The target was cytokinin riboside 5'-monophosphate phosphoribohydrolase from Chloroflexota.

Target sequence: MTRPFSVAVYCSSSDHVDRAYFEAADALGLGLAARGWRLVFGAGRVGLMGAVAFATHRGGGKIYGVIPHALDRVELTYEECDELLRVETMRQRKALMEENADAYIALPGGLGTLEEIVEIIVLKQLRYIDRPIVLLNTAGYWEPLIALFEEMIQQQFLTLANPNLYQVVGTVDAALDYIASYSLMETPPLAGTDDEERVRTALE

Starting minibinder sequence: SKGEKDIRFFLKEFNEGVKAARENKESDDEEFKRQLKNWAWLALMELKELLKENGYPEEEFEKLKKEYEELQQ

In silico complex, binder last:
């Protein structure tokens, strides 16, 4: 079965939405639709989640949503998804969103958004996936996180053997252009490593 | 047309959001009340663009905007 190229979007469900963040979510939904790329998201109607979904719908795009039963009322489930999966747990939600996407974008959000995008970065670092990951840094929202990643590198808690582990961009167009060109990039082979070391690292 | 199909879709979303917000006006759950208003607002923003793009007079959007603003009282 062939699905359209799919982009998972992680973002806030908070009803408190800065104009700049709303504009980014709106542009992202329209941009996904214009490229024929399917939105994969948390199926909520509130905040940036709702903004992305509504913009994708207006642009004529396809939408795949995943929501735990426990969040139906709280997130006001967007029932008009082209595919909507209700699941039992947040872990199942995260797994389905990850597995059904070819690329991942974080818009501004809280701890849930942070947890989701960092999990994807870790999966890519461990070579479980090789797909583009984007932090959409609207109004500099992600700068504190980027600074923390730089400290992790300085302290040798994080090693960037893959220069394409994640990408930080300021605009939706830059995010979508990076994703579109990603398949033309090559991940550098790990120097001096063999398949045994790579498999051992991935099993960790 | 797609434009008119989308207008009908977002009018339904707007009307349902407004209805839900009115029905829950007396709820103790302040976050839920804000979320329902946000649902209506998101639909209103889509209608702003769609009505303009499809040649509707500005008065049609202003009627919807006024209805939304009444939720704030």
């Amino acid at each position: 079965m062939t699905r359209p190229f799919s982009v998972a979007v992680y973002c806030s469900s908070s009803d408190h939405v800065d104009r700049a963040y709303f504009e980014a979510a709106d542009a992202l939904g329209l941009g996904l639709a214009a490229r024929g790329w399917r939105l994969v998201f948390g199926a909520g109607r509130v905040g940036l989640m709702g903004a992305v979904a509504f913009a994708t719908h207006r642009g004529g795009g396809k939408i795949y949503g995943v929501i735990p039963h426990a969040l139906d009322r709280v997130e006001l489930t967007y029932e008009e998804c082209d595919e909507l999966l209700r699941v039992e747990t947040m872990r199942q939600r995260k797994a389905l969103m990850e597995e059904n996407a070819d690329a991942y974008i974080a818009l501004p959000g809280g701890l849930g958004t942070l947890e989701e995008i960092v999990e994807i970065i870790v999966l890519k670092q461990l070579r479980y996936i090789d797909r583009p990951i984007v932090l959409l840094n609207t109004a500099g929202y992600w700068e504190p996180l980027i600074a923390l990643f730089e400290e992790m590198i300085q302290q040798q808690f994080l090693t960037l053997a893959n220069p394409n582990l994640y990408q930080v961009v300021g605009t939706v167009d830059a995010a979508l252009d990076y994703i579109a060109s990603y398949s033309l990039m090559e991940t550098p082979p790990l120097a001096g490593t063999d398949d045994e070391e790579r498999v051992r690292t991935a099993l960790e | 047309s797609k434009g008119e199909k989308d207008i009908r879709f977002f009018l339904k979303e707007f009307n349902e959001g407004v209805k839900a917000a009115r029905e829950n006006k007396e709820s103790d759950d302040e976050e839920f009340k804000r979320q329902l208003k946000n649902w209506a607002w998101l639909a209103l923003m889509e209608l702003k663009e769609l009505l303009k793009e499809n040649g509707y007079p500005e008065e049609e959007f202003e009627k919807l905007k006024k209805e939304y603003e009444e939720l704030q009282q």

All structures and effects described here were computed, not measured, with each design judged at its predicted binding interface.

In the first step, L50Y in the binder's second helix ranked far lower than the starting design. The leucine had rested against target R58, whereas the variant could not be placed confidently on the target. The larger, stiffer ring may not have fitted there, and the starting sequence remained the working design.

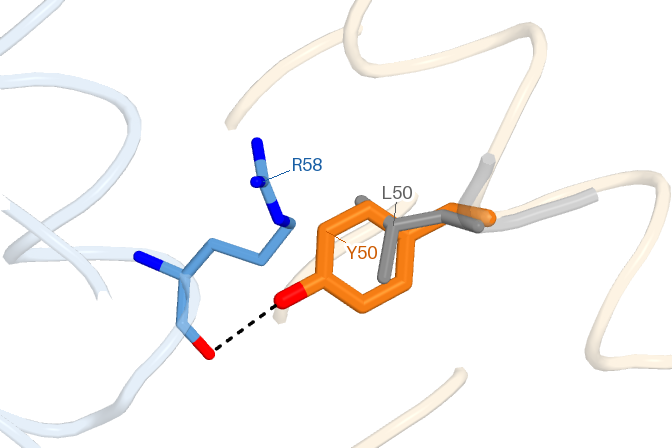
L50Y beside target R58, with the old side chain in gray, the new one in orange and target residues in blue. Only one of the repeated predictions is pictured each time, with dashes for its possible hydrogen bonds; the description keeps to bonds found in a majority of the models.

The pair L36Y and N38K also underperformed by a wide margin in silico and was dropped. Binder L36 had touched target L76, while binder N38 had lain against target D15 and hydrogen-bonded to the G47 backbone. No reliable complex emerged, so added bulk and the loss of the short amide remained equally possible explanations.

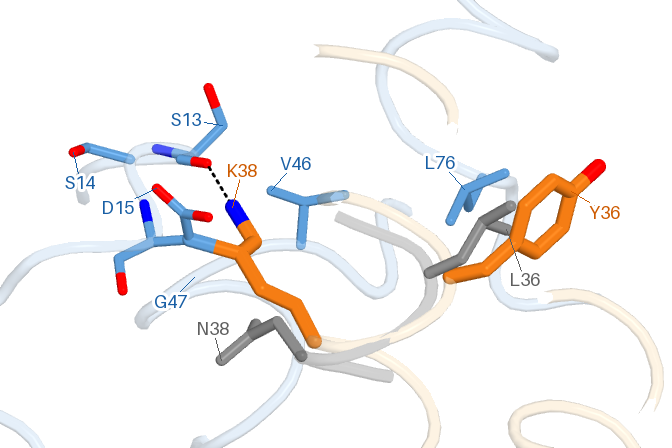
N38K and L36Y with target D15, V46, G47 and L76.

K2R, in the first helix, was predicted to be deleterious and was not kept. The lysine had donated a hydrogen bond to the backbone of target R58, a residue the arginine only grazed. Conserving the charge apparently did not conserve the geometry.

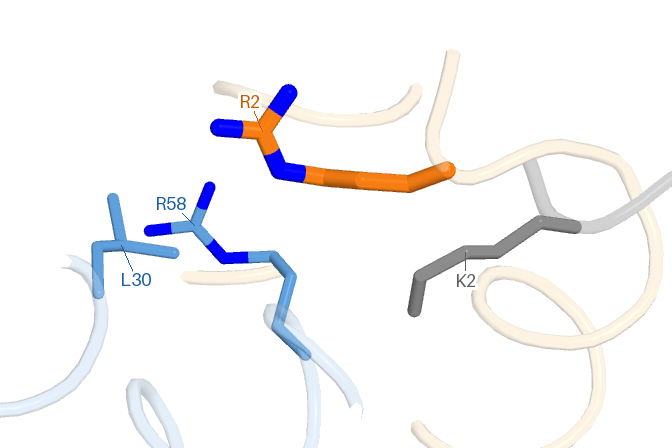
K2R near target L30 and R58, with the old binder superimposed on the new pose.

E13A with F32L ranked far lower and was discarded. Binder E13 had formed a salt bridge with target R45 and leaned on F54, and binder F32 had covered target R73 and L76. Both edits shrank contacting side chains, which may explain why the binding mode became uncertain.

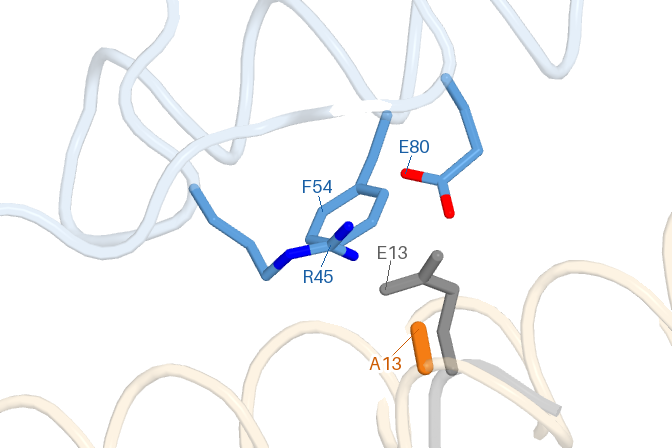
E13A with target R45, F54 and E80.

E46Q outperformed the working design in silico and replaced it. The binder's glutamate had paired with target R58, but at the price of lying near the negative target D26. Glutamine hydrogen-bonded to both and still packed against F54 and R58, although binder W39 lost contact with target L76. A neutral amide can both donate and accept hydrogen bonds, and it probably gained more by relieving the repulsion than it lost with the salt bridge.

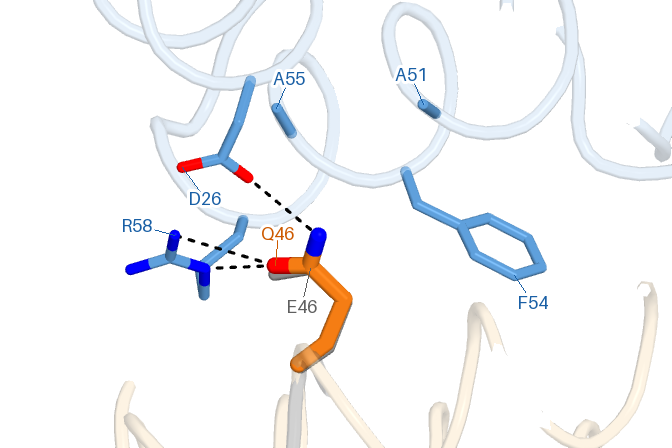
E46Q with target D26, F54 and R58.

Combining Q46K and E49V was predicted to be strongly deleterious, so Q46 stayed. That glutamine had linked target D26 and R58, while binder E49 had only brushed R58. The variant had no dependable placement. A lysine could have been repelled by the arginine, although this step did not separate the two edits.

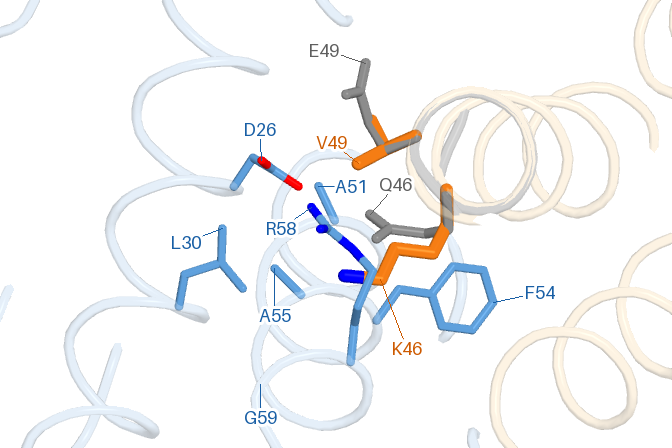
Q46K and E49V near target D26, F54 and R58, with the variant superimposed on the earlier design's pose.

A21L with Q35I ranked lower and was set aside. Binder position 21 made no consistent target contact with either side chain. Binder Q35 had lain against target V46, whereas isoleucine met V74 and L76, and binder W39 regained target L76. These rearranged contacts did not clearly explain the decline.

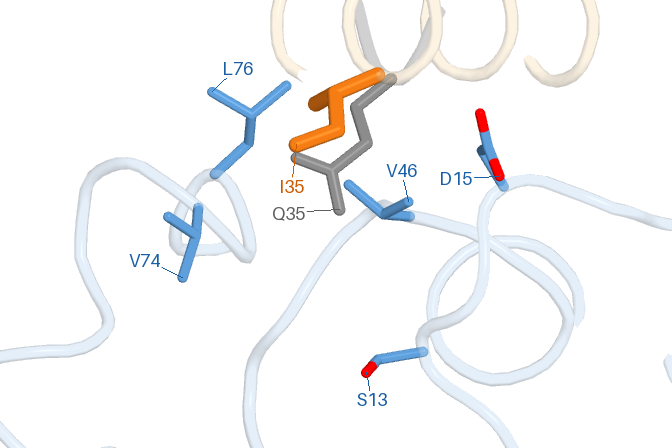
Q35I with target V46, V74 and L76.

D6E and W39Y together underperformed in silico and were not retained. Binder D6 had scarcely reached target H57 and R58, while the longer glutamate hydrogen-bonded to H57. The tyrosine kept tryptophan's contact with target R45 and added F54. However, binder K2 lost its bond to the target R58 backbone, and binder F9 and L36 lost target Y78 and L76, respectively. Those losses may have outweighed the local gains.

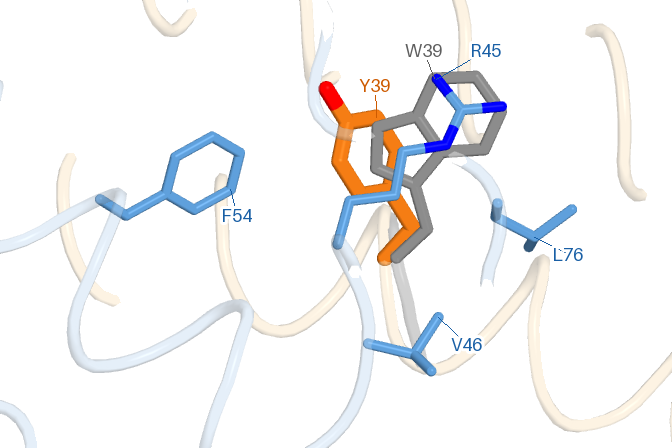
W39Y with target R45, V46, F54 and L76.

The pairing of D6N and M45Q was predicted to be beneficial and became the working design. Where the aspartate had made little contact, binder N6 packed against target R58 and hydrogen-bonded to its backbone, as binder K2 ceased to do so. Binder Q45 touched target F22 just as methionine had, and binder E13 now lay near the like-charged target E80. The new amide contact was a plausible source of the gain, but it was not tested alone.

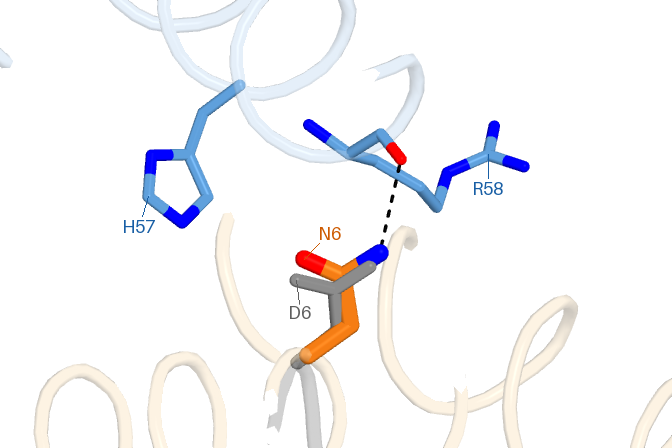
D6N with target H57 and R58.

N6L with Q46E ranked lower, leaving both amides in place. Binder L6 still touched target R58 but could not form the backbone hydrogen bond. Binder E46 recovered the salt bridge to target R58 along with the unfavorable approach to D26, consistent with the earlier preference for glutamine.

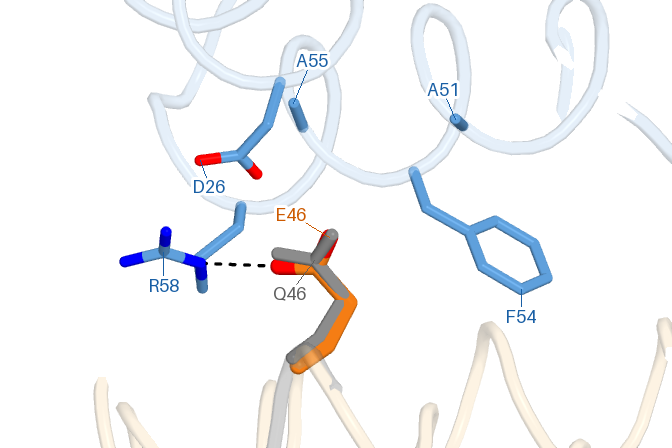
Q46E with target D26, F54 and R58.

On its own, F10N underperformed severely in silico and was rejected. The binder's phenylalanine had spanned target F54, H57 and R58, whereas asparagine made only glancing contact with F54. Binder F9 picked up target F54 but evidently did not compensate. This surface appeared to need a broad nonpolar side chain.

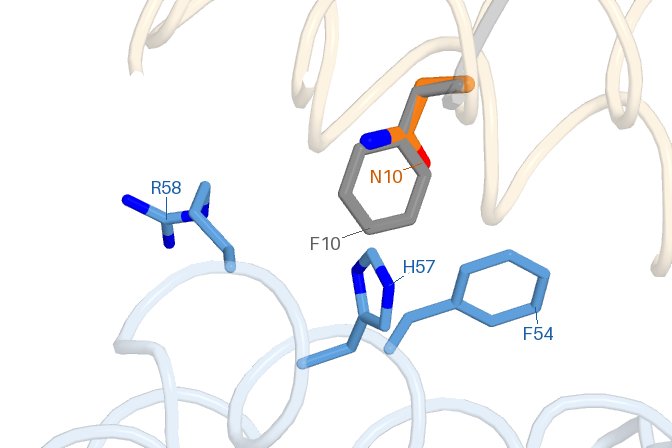
F10N with target F54, H57 and R58.

E13I and L42Y were jointly predicted to be highly deleterious and were abandoned. Binder E13 had engaged target R45 and F54, and binder L42 had nestled among target F22, V46, G50, A51 and F54. The variant yielded no trustworthy complex. Tyrosine may have been too large for that pocket, though the isoleucine could also have contributed.

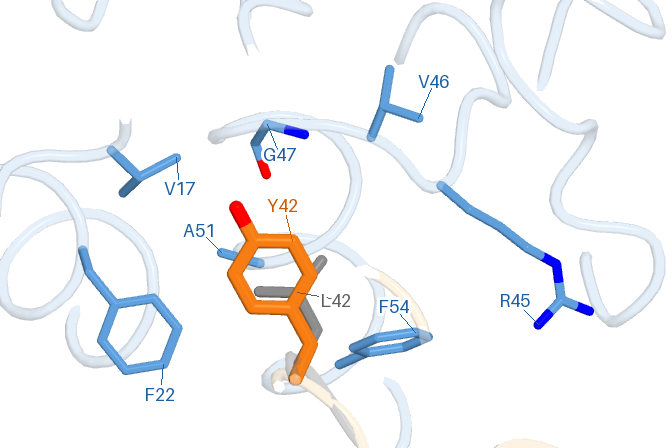
L42Y with target F22, V46, A51 and F54.

The step introducing N6Q and W41A ranked far lower and was not adopted. Binder Q6 preserved the asparagine's contacts with target R58 and added hydrogen bonds to H57. Alanine, however, lost the tryptophan's packing on target F22. Binder Q45 also left F22, and binder Q35 lost a hydrogen bond to the target V74 backbone. Uncovering the F22 ring seemed the likelier cause.

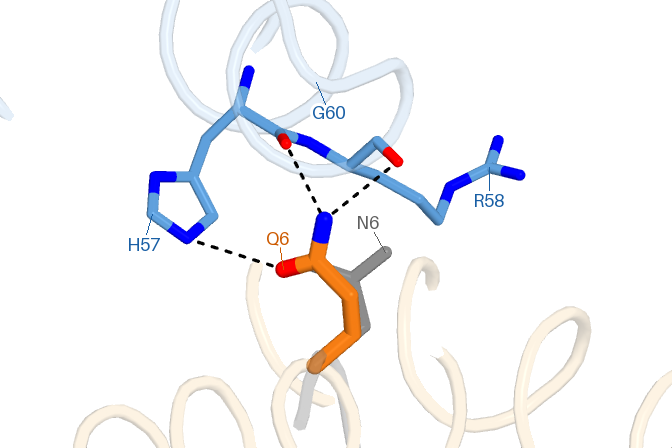
N6Q with target H57, R58 and G60.

F32Y with L42I underperformed in silico, and the working design stood. Binder Y32 met target R73 and L76 as phenylalanine had. Binder I42 kept target V46, G50 and F54 and gained G47, but lost F22 and A51. Isoleucine branches closer to the backbone than leucine and may have filled the pocket less well.

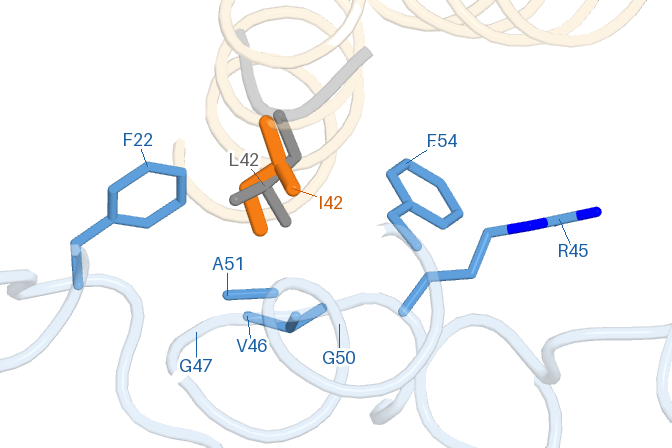
L42I with target F22, V46, G47, G50, A51 and F54.

A strongly deleterious effect was predicted for Q35Y with L42W, and neither was kept. Binder Q35 had touched target V46 and bonded to the V74 backbone, while binder L42 had occupied the pocket between target F22 and F54. As with L42Y, the complex could not be modelled confidently, again suggesting too little room for a ring, although a second edit was present both times.

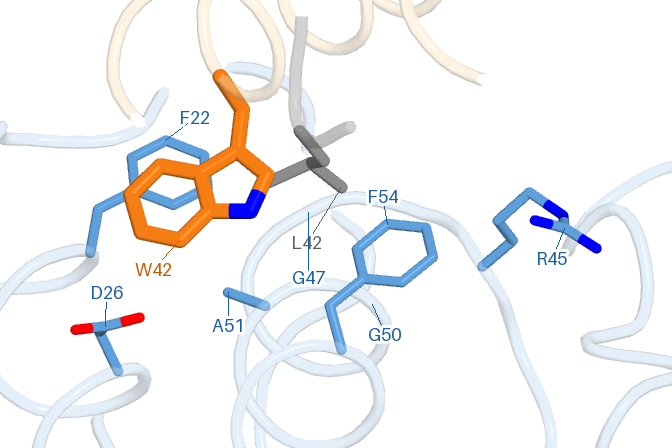
L42W with target F22, G50, A51 and F54.

Reverting two positions with Q45M and Q46E ranked lower, so the glutamines remained. Either side chain at binder position 45 touched target F22. Binder E46 again traded hydrogen bonds for a salt bridge with target R58 and proximity to D26, and binder E49 lost its contact with R58. The returning charge was the more evident liability.

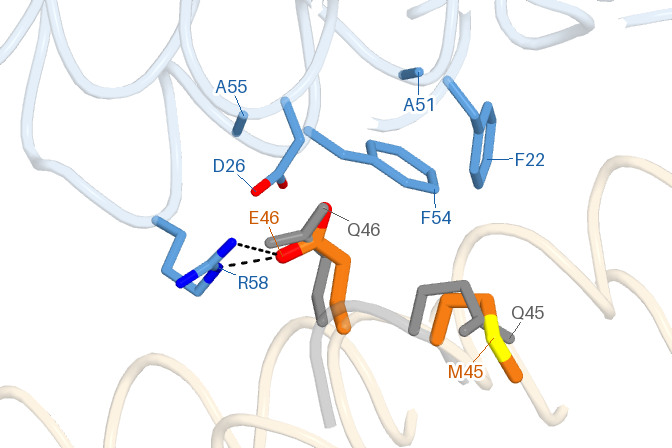
Q46E and Q45M with target F22, D26, F54 and R58.

E13P and N38I underperformed heavily in silico and were discarded. Binder P13 still touched target F54 but lost the R45 salt bridge, and proline tends to distort a helix. Binder I38 stayed against target D15 without the asparagine's bond to the G47 backbone. Contacts of binder N6, F9 and Q35 were also lost, suggesting a wider disturbance.

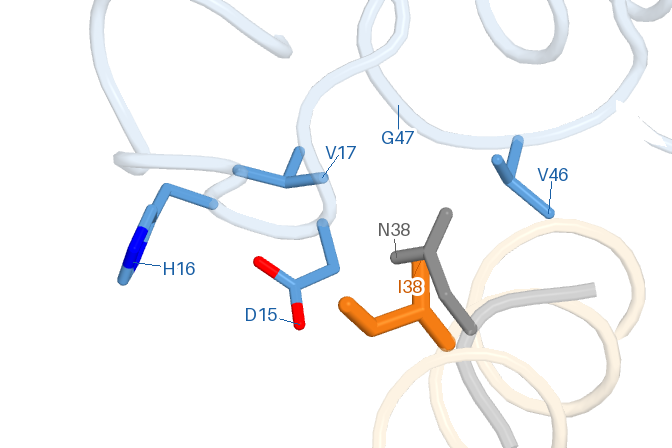
N38I with target D15, V46 and G47.

E13H with E49V ranked higher and became the working design. Binder H13 gave up the salt bridge to target R45 but stayed on F54, and it hydrogen-bonded to E80 where glutamate had faced a like charge. Binder V49 packed on target R58 as E49 had, while binder L36 lost target L76. Relieving the repulsion may have helped, though neither edit was isolated. The result also showed that the R45 salt bridge was dispensable and that V49 could be tolerated.

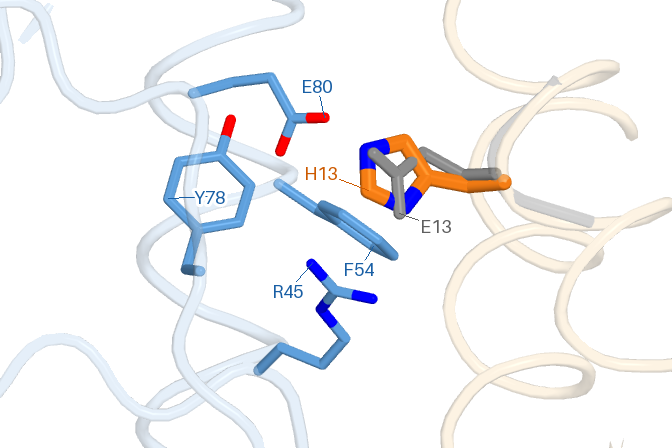
E13H with target R45, F54, Y78 and E80.

This design, carrying D6N, E13H, M45Q, E46Q and E49V, was the best overall. It ranked far higher than the start and had a confidently predicted interface.

Final sequence: SKGEKNIRFFLKHFNEGVKAARENKESDDEEFKRQLKNWAWLALQQLKVLLKENGYPEEEFEKLKKEYEELQQ

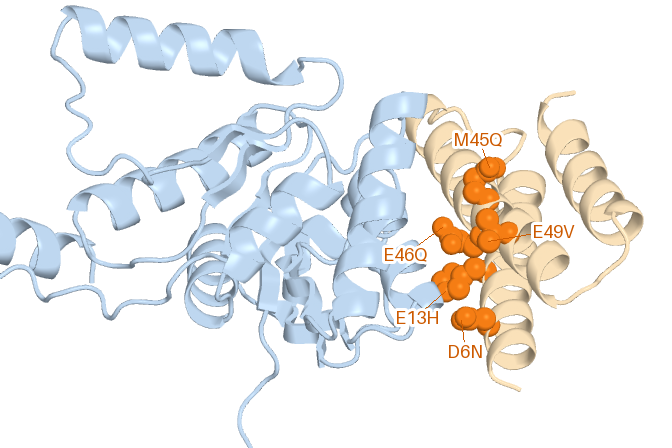
The final complex, with the target in pale blue, the binder in pale orange and side chains that differ from the start as orange spheres.

Overall, the predictions favored a nonpolar core around target F22 and F54. It comprised a broad ring at binder position 10 against target F54, H57 and R58, leucine at binder position 42 in the pocket, and tryptophan at binder position 41 over target F22. Binder F9 and W39 flanked this core, and binder L50 rested on target R58.

Around the core, the predictions favored uncharged hydrogen-bonding side chains: binder Q46 between target D26 and R58, binder H13 beside target E80, and binder N6, Q35 and N38 at the target backbone of R58, V74 and G47, respectively. They disfavored acidic groups near target D26 and possibly E80, even when a salt bridge was available, as well as small replacements for binder F10 or W41, aromatic rings at binder positions 42 and 50, and arginine at binder position 2. Of these preferences, only those at binder positions 2, 10, 46 and 50 rested on single edits; the others were inferred from paired edits or from contacts alone.